The target is an FMN-binding protein from Pseudomonadota, possibly a single domain of it.

Target sequence: MRLGRFVLAAILSMAAFLAHGEDYLDRESFLALAFGDEQPAMQTLWLTKESRSAAQEAVGLQPRGLRMRYWQVGTRTAWILEDIGKEKPITLGVVVCGDQIERVEVLAFRESRGWEIRYPFFTSQFSGLHLADDGYLSEPIDGITGATLSVRAVERVARLALWLDHRVQG

The starting design is an 80-residue helical minibinder: NSDEKINFDDLSDEDQIRALSKLEPILDDLEDAPEKTIETFLKIIKKYKDLIESIAEEFNLDYGNIFEFLAEFFANIASQ

Predicted complex (target, then binder):
């Protein structure tokens, strides 16, 4: 009786914690999803005028700043990238391996609409996609009614992650 | 003609990357600064004056070019 109540309270507390944590996924948690037990090496990709211009032309989004930090084990890379949805940045984690997206996670969302992009019914659509010759994803993404700008931001970020991965794989 | 200064963006991509790599300790201090003020920026630039001059000489850049480059970087991260 008392042990059953304690287990129920623990389950309810864990569920509340998971619901809160799903609003904001931190870097450490994202990297754990990407690499599990492996120890990723943090890498630096320096950005030049040429690389920014090439990214803009290829995928319609240029990386910001002078450098990109990314994490790598073998051919798997993990990227934390941002783009503007409607008015505010969306922070995304993208895992790439074998020239394909393995995982997309929403790390931070800052607007009142479009939050649905963080759920697996949307993010799972990116798994297995690669960058086609025209710079678009290899298959179309089903959108979300009322979240068009957020959907497009995630698509641009996914394309950028694939492009960046190709650039660092040599 | 070999004394003519060029802009950072006029460097080849390879030379831009090498120059950026040498600037990394300055970029790190600018990012890690607890306050993103003009006073903090100038303190960091003064700390690395010899390094900046060395990079300017190696890449045939004007010191003012590197200064403005770093100021733009600092302004961008301060606005975030």

The site on the target combines strand residues, including Trp46, Arg67 and Arg69, loop residues such as Thr48 and Leu66, and a helical stretch from Lys49 to Arg52. The binder faces it with its first and third helices.

All structures and binding effects here are computed, not measured. Each variant is made from the incumbent, the best design so far, and compared with it.

## Asp9 to glutamate

Q: Does glutamate in place of the binder's Asp9 reduce binding to the target?

A: No, predicted binding holds. The substitution lengthens a loop side chain while keeping its charge, and neither version makes steady contact with the target. The incumbent stays.

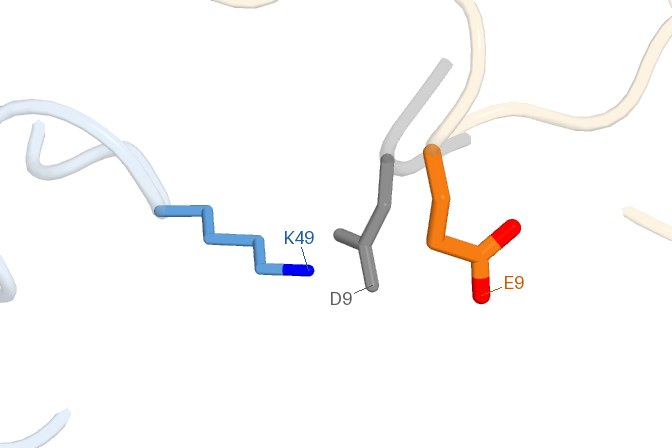
Glutamate in place of Asp9, with the old side chain gray, the new one orange and target Lys49 blue. Here and below, any dashes link polar atoms that lie close in one sampled model; the description keeps to bonds found in a majority of the models.

## Glu24 to aspartate

Q: If you try aspartate in place of Glu24, what outcome do you anticipate?

A: A decline in predicted binding. From the first helix, Glu24 lies against target Trp46 and forms salt bridges with Arg67 and Arg69. Aspartate has the same charge but one carbon less, so reach may be the problem, although the variant cannot be placed reliably on the target. Glu24 stays.

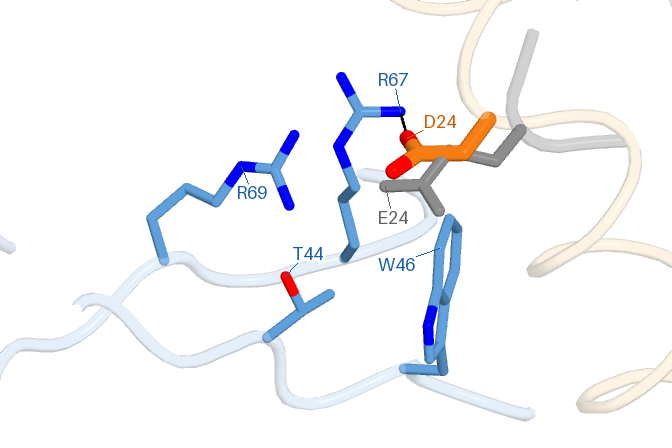
Aspartate in place of Glu24, with target Thr44, Trp46, Arg67 and Arg69.

## Ile17 to phenylalanine

Q: Where does the variant with phenylalanine in place of Ile17 land relative to the incumbent?

A: Below it in predicted binding. Ile17, on the first helix, nestles against target Trp46 and Thr48. Phenylalanine is also hydrophobic, but its ring may be too bulky here, and the modelled complex becomes uncertain. We keep isoleucine.

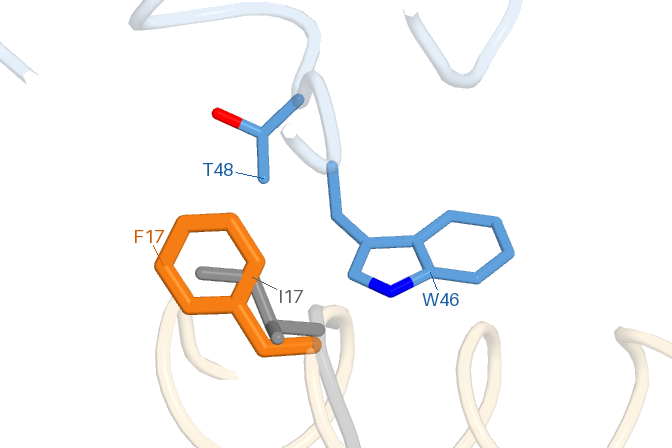
Phenylalanine in place of Ile17, with target Trp46 and Thr48.

## Asn76 to tyrosine

Q: Can we put tyrosine in place of Asn76 without worrying about losing binding?

A: Yes, binding is expected to improve. Asn76, on the third helix, has no steady partner, whereas tyrosine reaches the target loop at Arg64 and Gly65. Its broad ring probably helps by covering more surface. Elsewhere, binder Asp13 gains packing and a hydrogen bond with target Thr48. This variant becomes the incumbent.

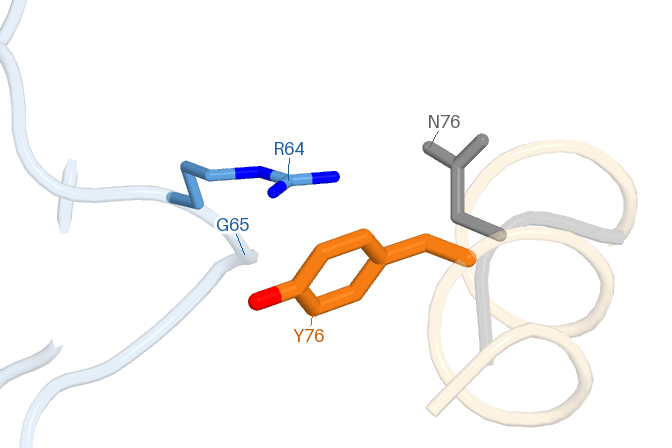
Tyrosine in place of Asn76, with target Arg64 and Gly65.

## Asp13 to isoleucine

Q: Does isoleucine in place of Asp13 weaken or strengthen the association with the target?

A: It greatly weakens the predicted association. Asp13, on the first helix, hydrogen-bonds to target Thr48 but sits near the like charge of Glu50. Isoleucine removes both the charge and the side chain's ability to hydrogen-bond, and no dependable binding arrangement emerges. Losing the polar contact plausibly outweighs any relief from repulsion, so Asp13 stays.

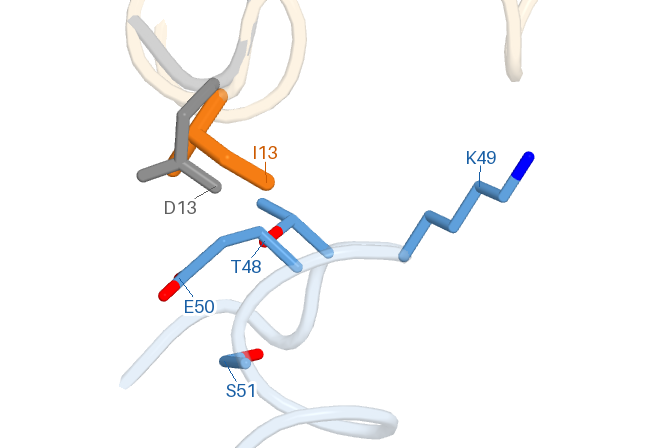
Isoleucine in place of Asp13, overlaid on the incumbent's pose, with target Thr48, Lys49, Glu50 and Ser51.

## Glu31 to arginine

Q: With arginine in place of Glu31, is the variant a tighter or a looser binder than the incumbent?

A: Far looser, by prediction. Glu31, on the first helix, forms a salt bridge with target Arg67. Reversing the charge presumably turns attraction into repulsion, though the variant's placement is too uncertain to show this. The incumbent stands.

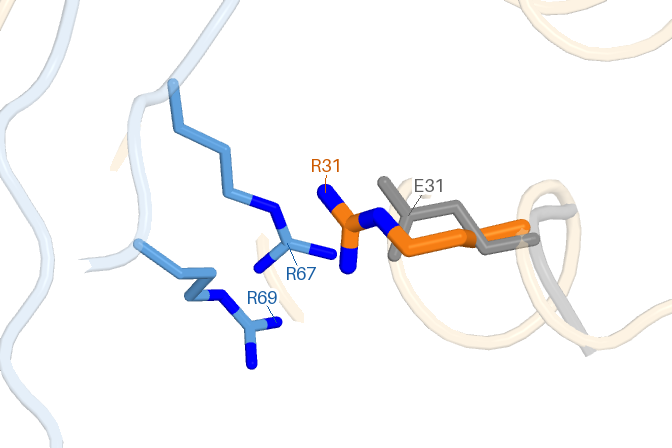
Arginine in place of Glu31, overlaid on the incumbent's pose, with target Arg67 and Arg69.

## Ser21 to lysine

Q: Does lysine in place of Ser21 reduce binding?

A: No, it increases predicted binding. Serine, on the first helix, only grazes target Trp46, while lysine rests against it. Lysine carries its charge at the end of a long hydrocarbon stem, and that stem probably suits the flat indole ring. Lys21 joins Tyr76 in the new incumbent.

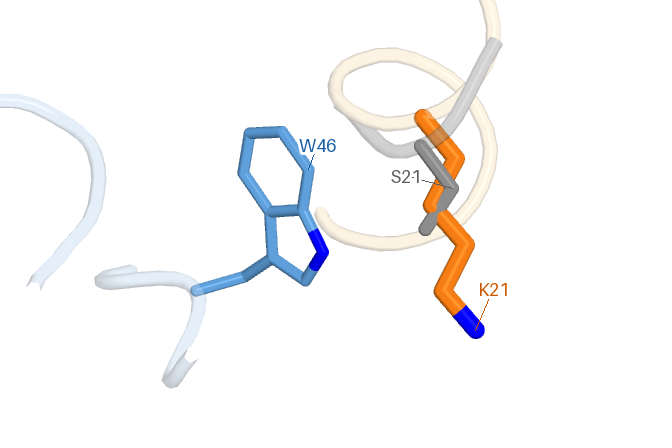
Lysine in place of Ser21, with target Trp46.

## Asp28 to leucine

Q: What would you anticipate from leucine in place of Asp28?

A: A steep decline in computed binding. Asp28, on the first helix, makes salt bridges with target Arg67 and Arg69. Leucine merely brushes Arg67 and offers no countercharge to this positive patch, which likely explains the loss. We keep aspartate.

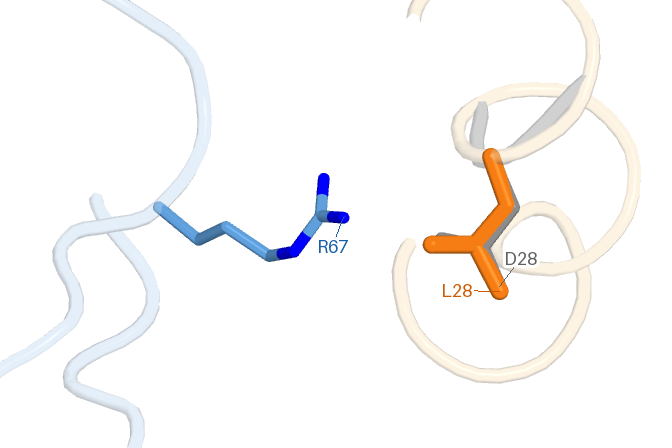
Leucine in place of Asp28, with the old binder overlaid on the new pose and target Arg67 drawn.

## Leu20 to glutamate

Q: Where does glutamate in place of Leu20 land against the incumbent?

A: Far below it in predicted binding. Leu20, on the first helix, meets the hydrophobic side chains of target Trp46 and Leu66. The variant has no reliable placement, perhaps because burying a carboxylate there would strip away its water without compensation. Leu20 stays.

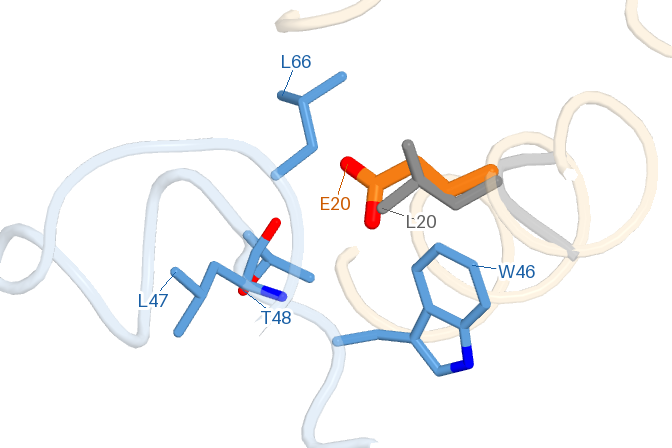
Glutamate in place of Leu20, overlaid on the incumbent's pose, with target Trp46, Leu47, Thr48 and Leu66.

## Ile17 to glycine

Q: Can we order the variant with glycine in place of Ile17 and expect to keep binding?

A: No, binding is predicted to drop sharply. Isoleucine's packing against target Trp46 and Thr48 dwindles to a faint touch on Thr48, and glycine may also destabilize the helix. Together with the phenylalanine result, this suggests a space that needs filling by a side chain of suitable size. Ile17 stays.

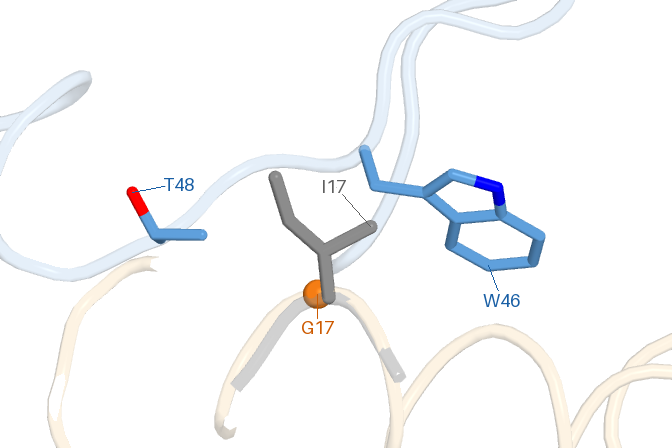
Glycine in place of Ile17, with target Trp46 and Thr48.

## Tyr76 to threonine

Q: Does threonine in place of Tyr76 weaken or strengthen the association?

A: It weakens the modelled association. Contact with target Arg64 and Gly65 disappears, as do the hydrogen bonds from binder Asp13 to target Thr48 and from binder Gln16 to the backbone of target Lys49. Like asparagine, threonine seems too short to reach the loop. We keep tyrosine.

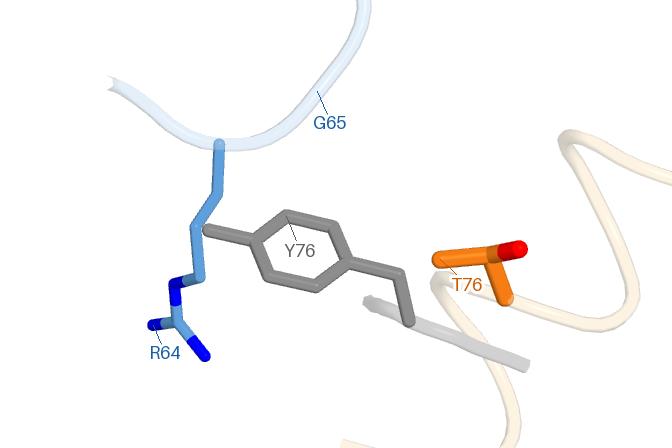
Threonine in place of Tyr76, with target Arg64 and Gly65.

## Phe69 to valine

Q: Does valine in place of Phe69 give a tighter or a looser binder than the incumbent?

A: A much tighter one, by prediction. Both side chains meet target Leu66 from the third helix, and binder Leu27 now also leans on target Arg67. The smaller residue may let the helices settle more comfortably on the site, but the contacts do not explain so large a gain. Val69 is carried forward with Lys21 and Tyr76.

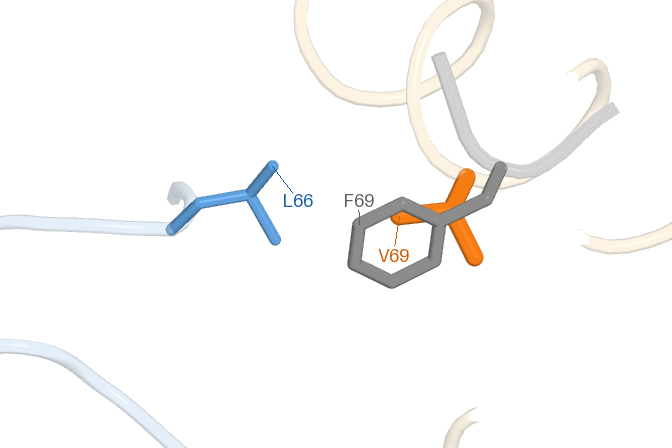
Valine in place of Phe69, with target Leu66.

## Leu27 to glutamine

Q: Does glutamine in place of Leu27 reduce binding?

A: Yes, predicted binding falls. Leu27, on the first helix, lies against target Trp46, Leu66 and Arg67. Glutamine keeps the latter two but loses Trp46. Binder Glu24 gains a salt bridge with target Arg69, apparently too little to repay the lost hydrophobic packing. Leu27 stays.

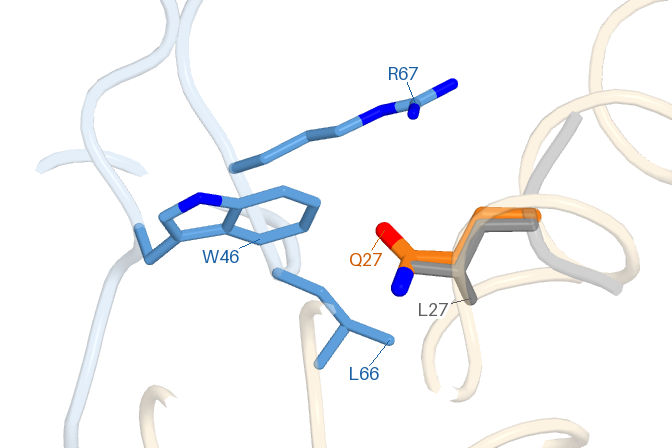
Glutamine in place of Leu27, with target Trp46, Leu66 and Arg67.

## Glu39 to serine

Q: If you try serine in place of Glu39, what do you expect?

A: Essentially no change in predicted binding. This position is on the binder's second helix, where neither residue engages the target steadily. The incumbent is unchanged.

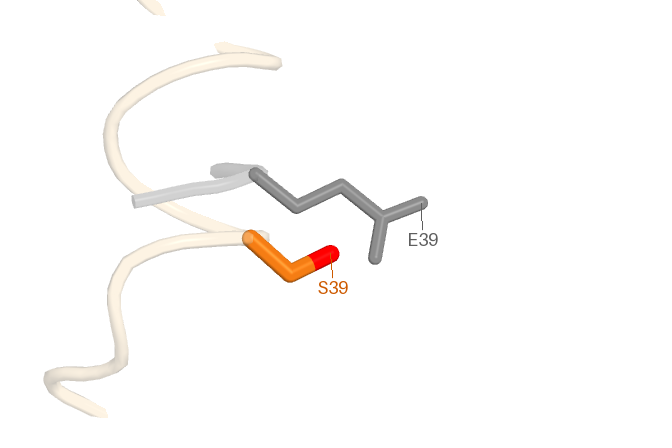
Serine in place of Glu39, with no target residue near enough to draw.

## Asp9 to tyrosine

Q: Where does tyrosine in place of Asp9 land relative to the incumbent?

A: On par in computed binding. In the present incumbent, the loop residue Asp9 touches target Lys49. Tyrosine keeps that contact and adds packing and a hydrogen bond with target Arg52. Why these bring no benefit is unclear, and extra contacts evidently need not make a better design. Asp9 stays.

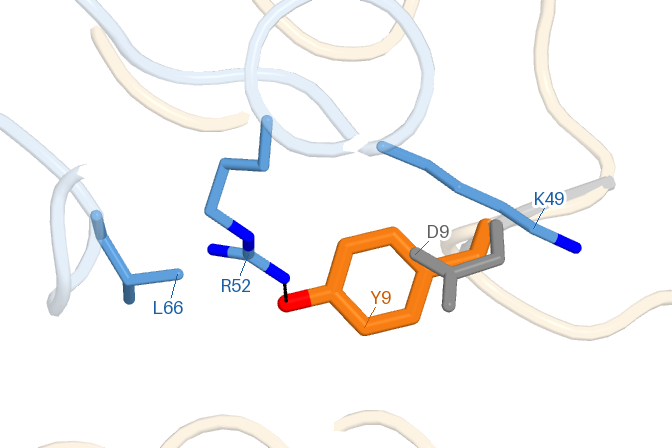
Tyrosine in place of Asp9, with target Lys49, Arg52 and Leu66.

## Gln80 to arginine

Q: Can we put arginine in place of Gln80 without losing binding?

A: Yes, binding is expected to hold steady. Gln80, at the binder's C-terminus, hydrogen-bonds to target Glu82. Arginine could in principle form a salt bridge, yet it hardly meets that glutamate, perhaps because the chain end is mobile. The incumbent remains.

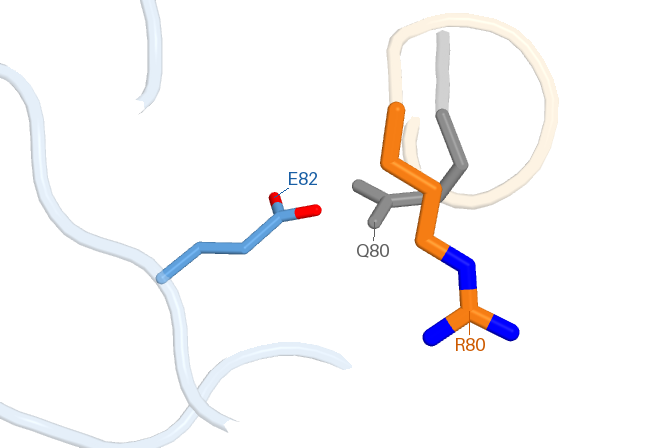
Arginine in place of Gln80, with target Glu82.

## Gln16 to aspartate

Q: Does aspartate in place of Gln16 weaken or strengthen the association?

A: It severely weakens the predicted association. Gln16, on the first helix, rests on target Thr48 and hydrogen-bonds to the backbone of Lys49. Aspartate only skims Thr48, probably lacking the reach or the amide needed for that bond.

The binder also shifts. Its Ile6 now meets target Arg52, Gly65 and Leu66, while its Asp9 leaves target Lys49 and its Leu27 leaves target Arg67. We keep glutamine.

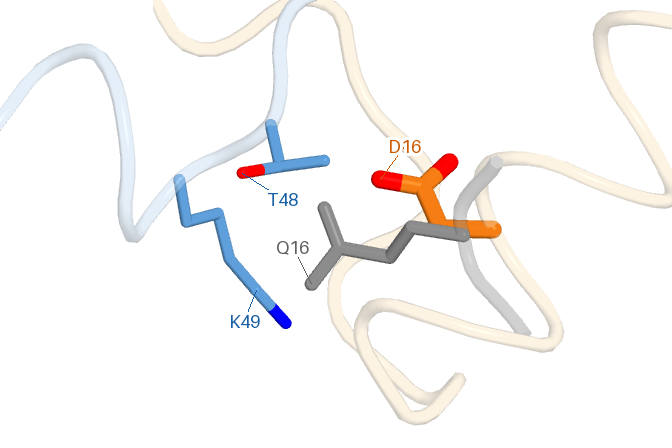
Aspartate in place of Gln16, with target Thr48 and Lys49.

## Asp13 to asparagine

Q: With asparagine in place of Asp13, is the variant a tighter or a looser binder?

A: Neither, as predicted affinity about matches the incumbent's. Asparagine preserves the packing and hydrogen bond with target Thr48 and touches Glu50 without a like charge. Set beside the isoleucine result, this suggests that hydrogen bonding matters more here than charge. The incumbent keeps Asp13.

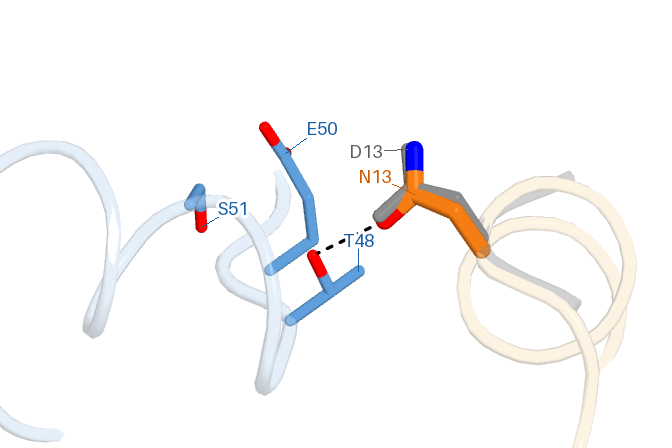
Asparagine in place of Asp13, with target Thr48, Glu50 and Ser51.

## What the target wants

The best design overall carries Lys21, Val69 and Tyr76. It has a confidently modelled interface and is predicted to bind far better than the start.

Final sequence: NSDEKINFDDLSDEDQIRALKKLEPILDDLEDAPEKTIETFLKIIKKYKDLIESIAEEFNLDYGNIFEVLAEFFAYIASQ

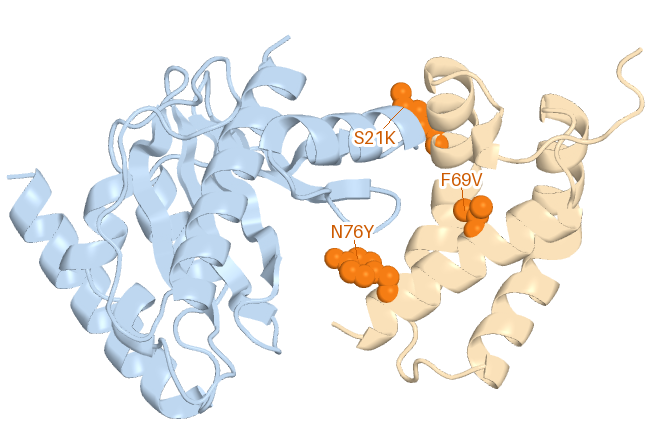
The final complex, with the target pale blue, the binder pale orange and side chains that differ from the start as orange spheres.

The predictions favor a hydrophobic center over target Trp46 and Leu66, supplied by the binder's Ile17, Leu20 and Leu27 and probably the stem of Lys21. On the third helix, alongside Phe73, they favor compact valine over phenylalanine at position 69, and a tyrosine at 76 that reaches target Arg64 and Gly65.

Around that center, they favor acidic binder residues at 24, 28 and 31 facing target Arg67, with glutamate's length at 24. Near target Thr48 and Lys49, they favor hydrogen-bonding side chains: aspartate or asparagine at 13, and glutamine at 16. Binder positions 9, 39 and 80 tolerate the substitutions tried.

The predictions argue against polar or charged replacements for the central leucines, a bulky ring or a missing side chain at 17, a hydrophobic residue at 13, a short acid at 16, and removing or reversing the negative charges that face the target's arginines.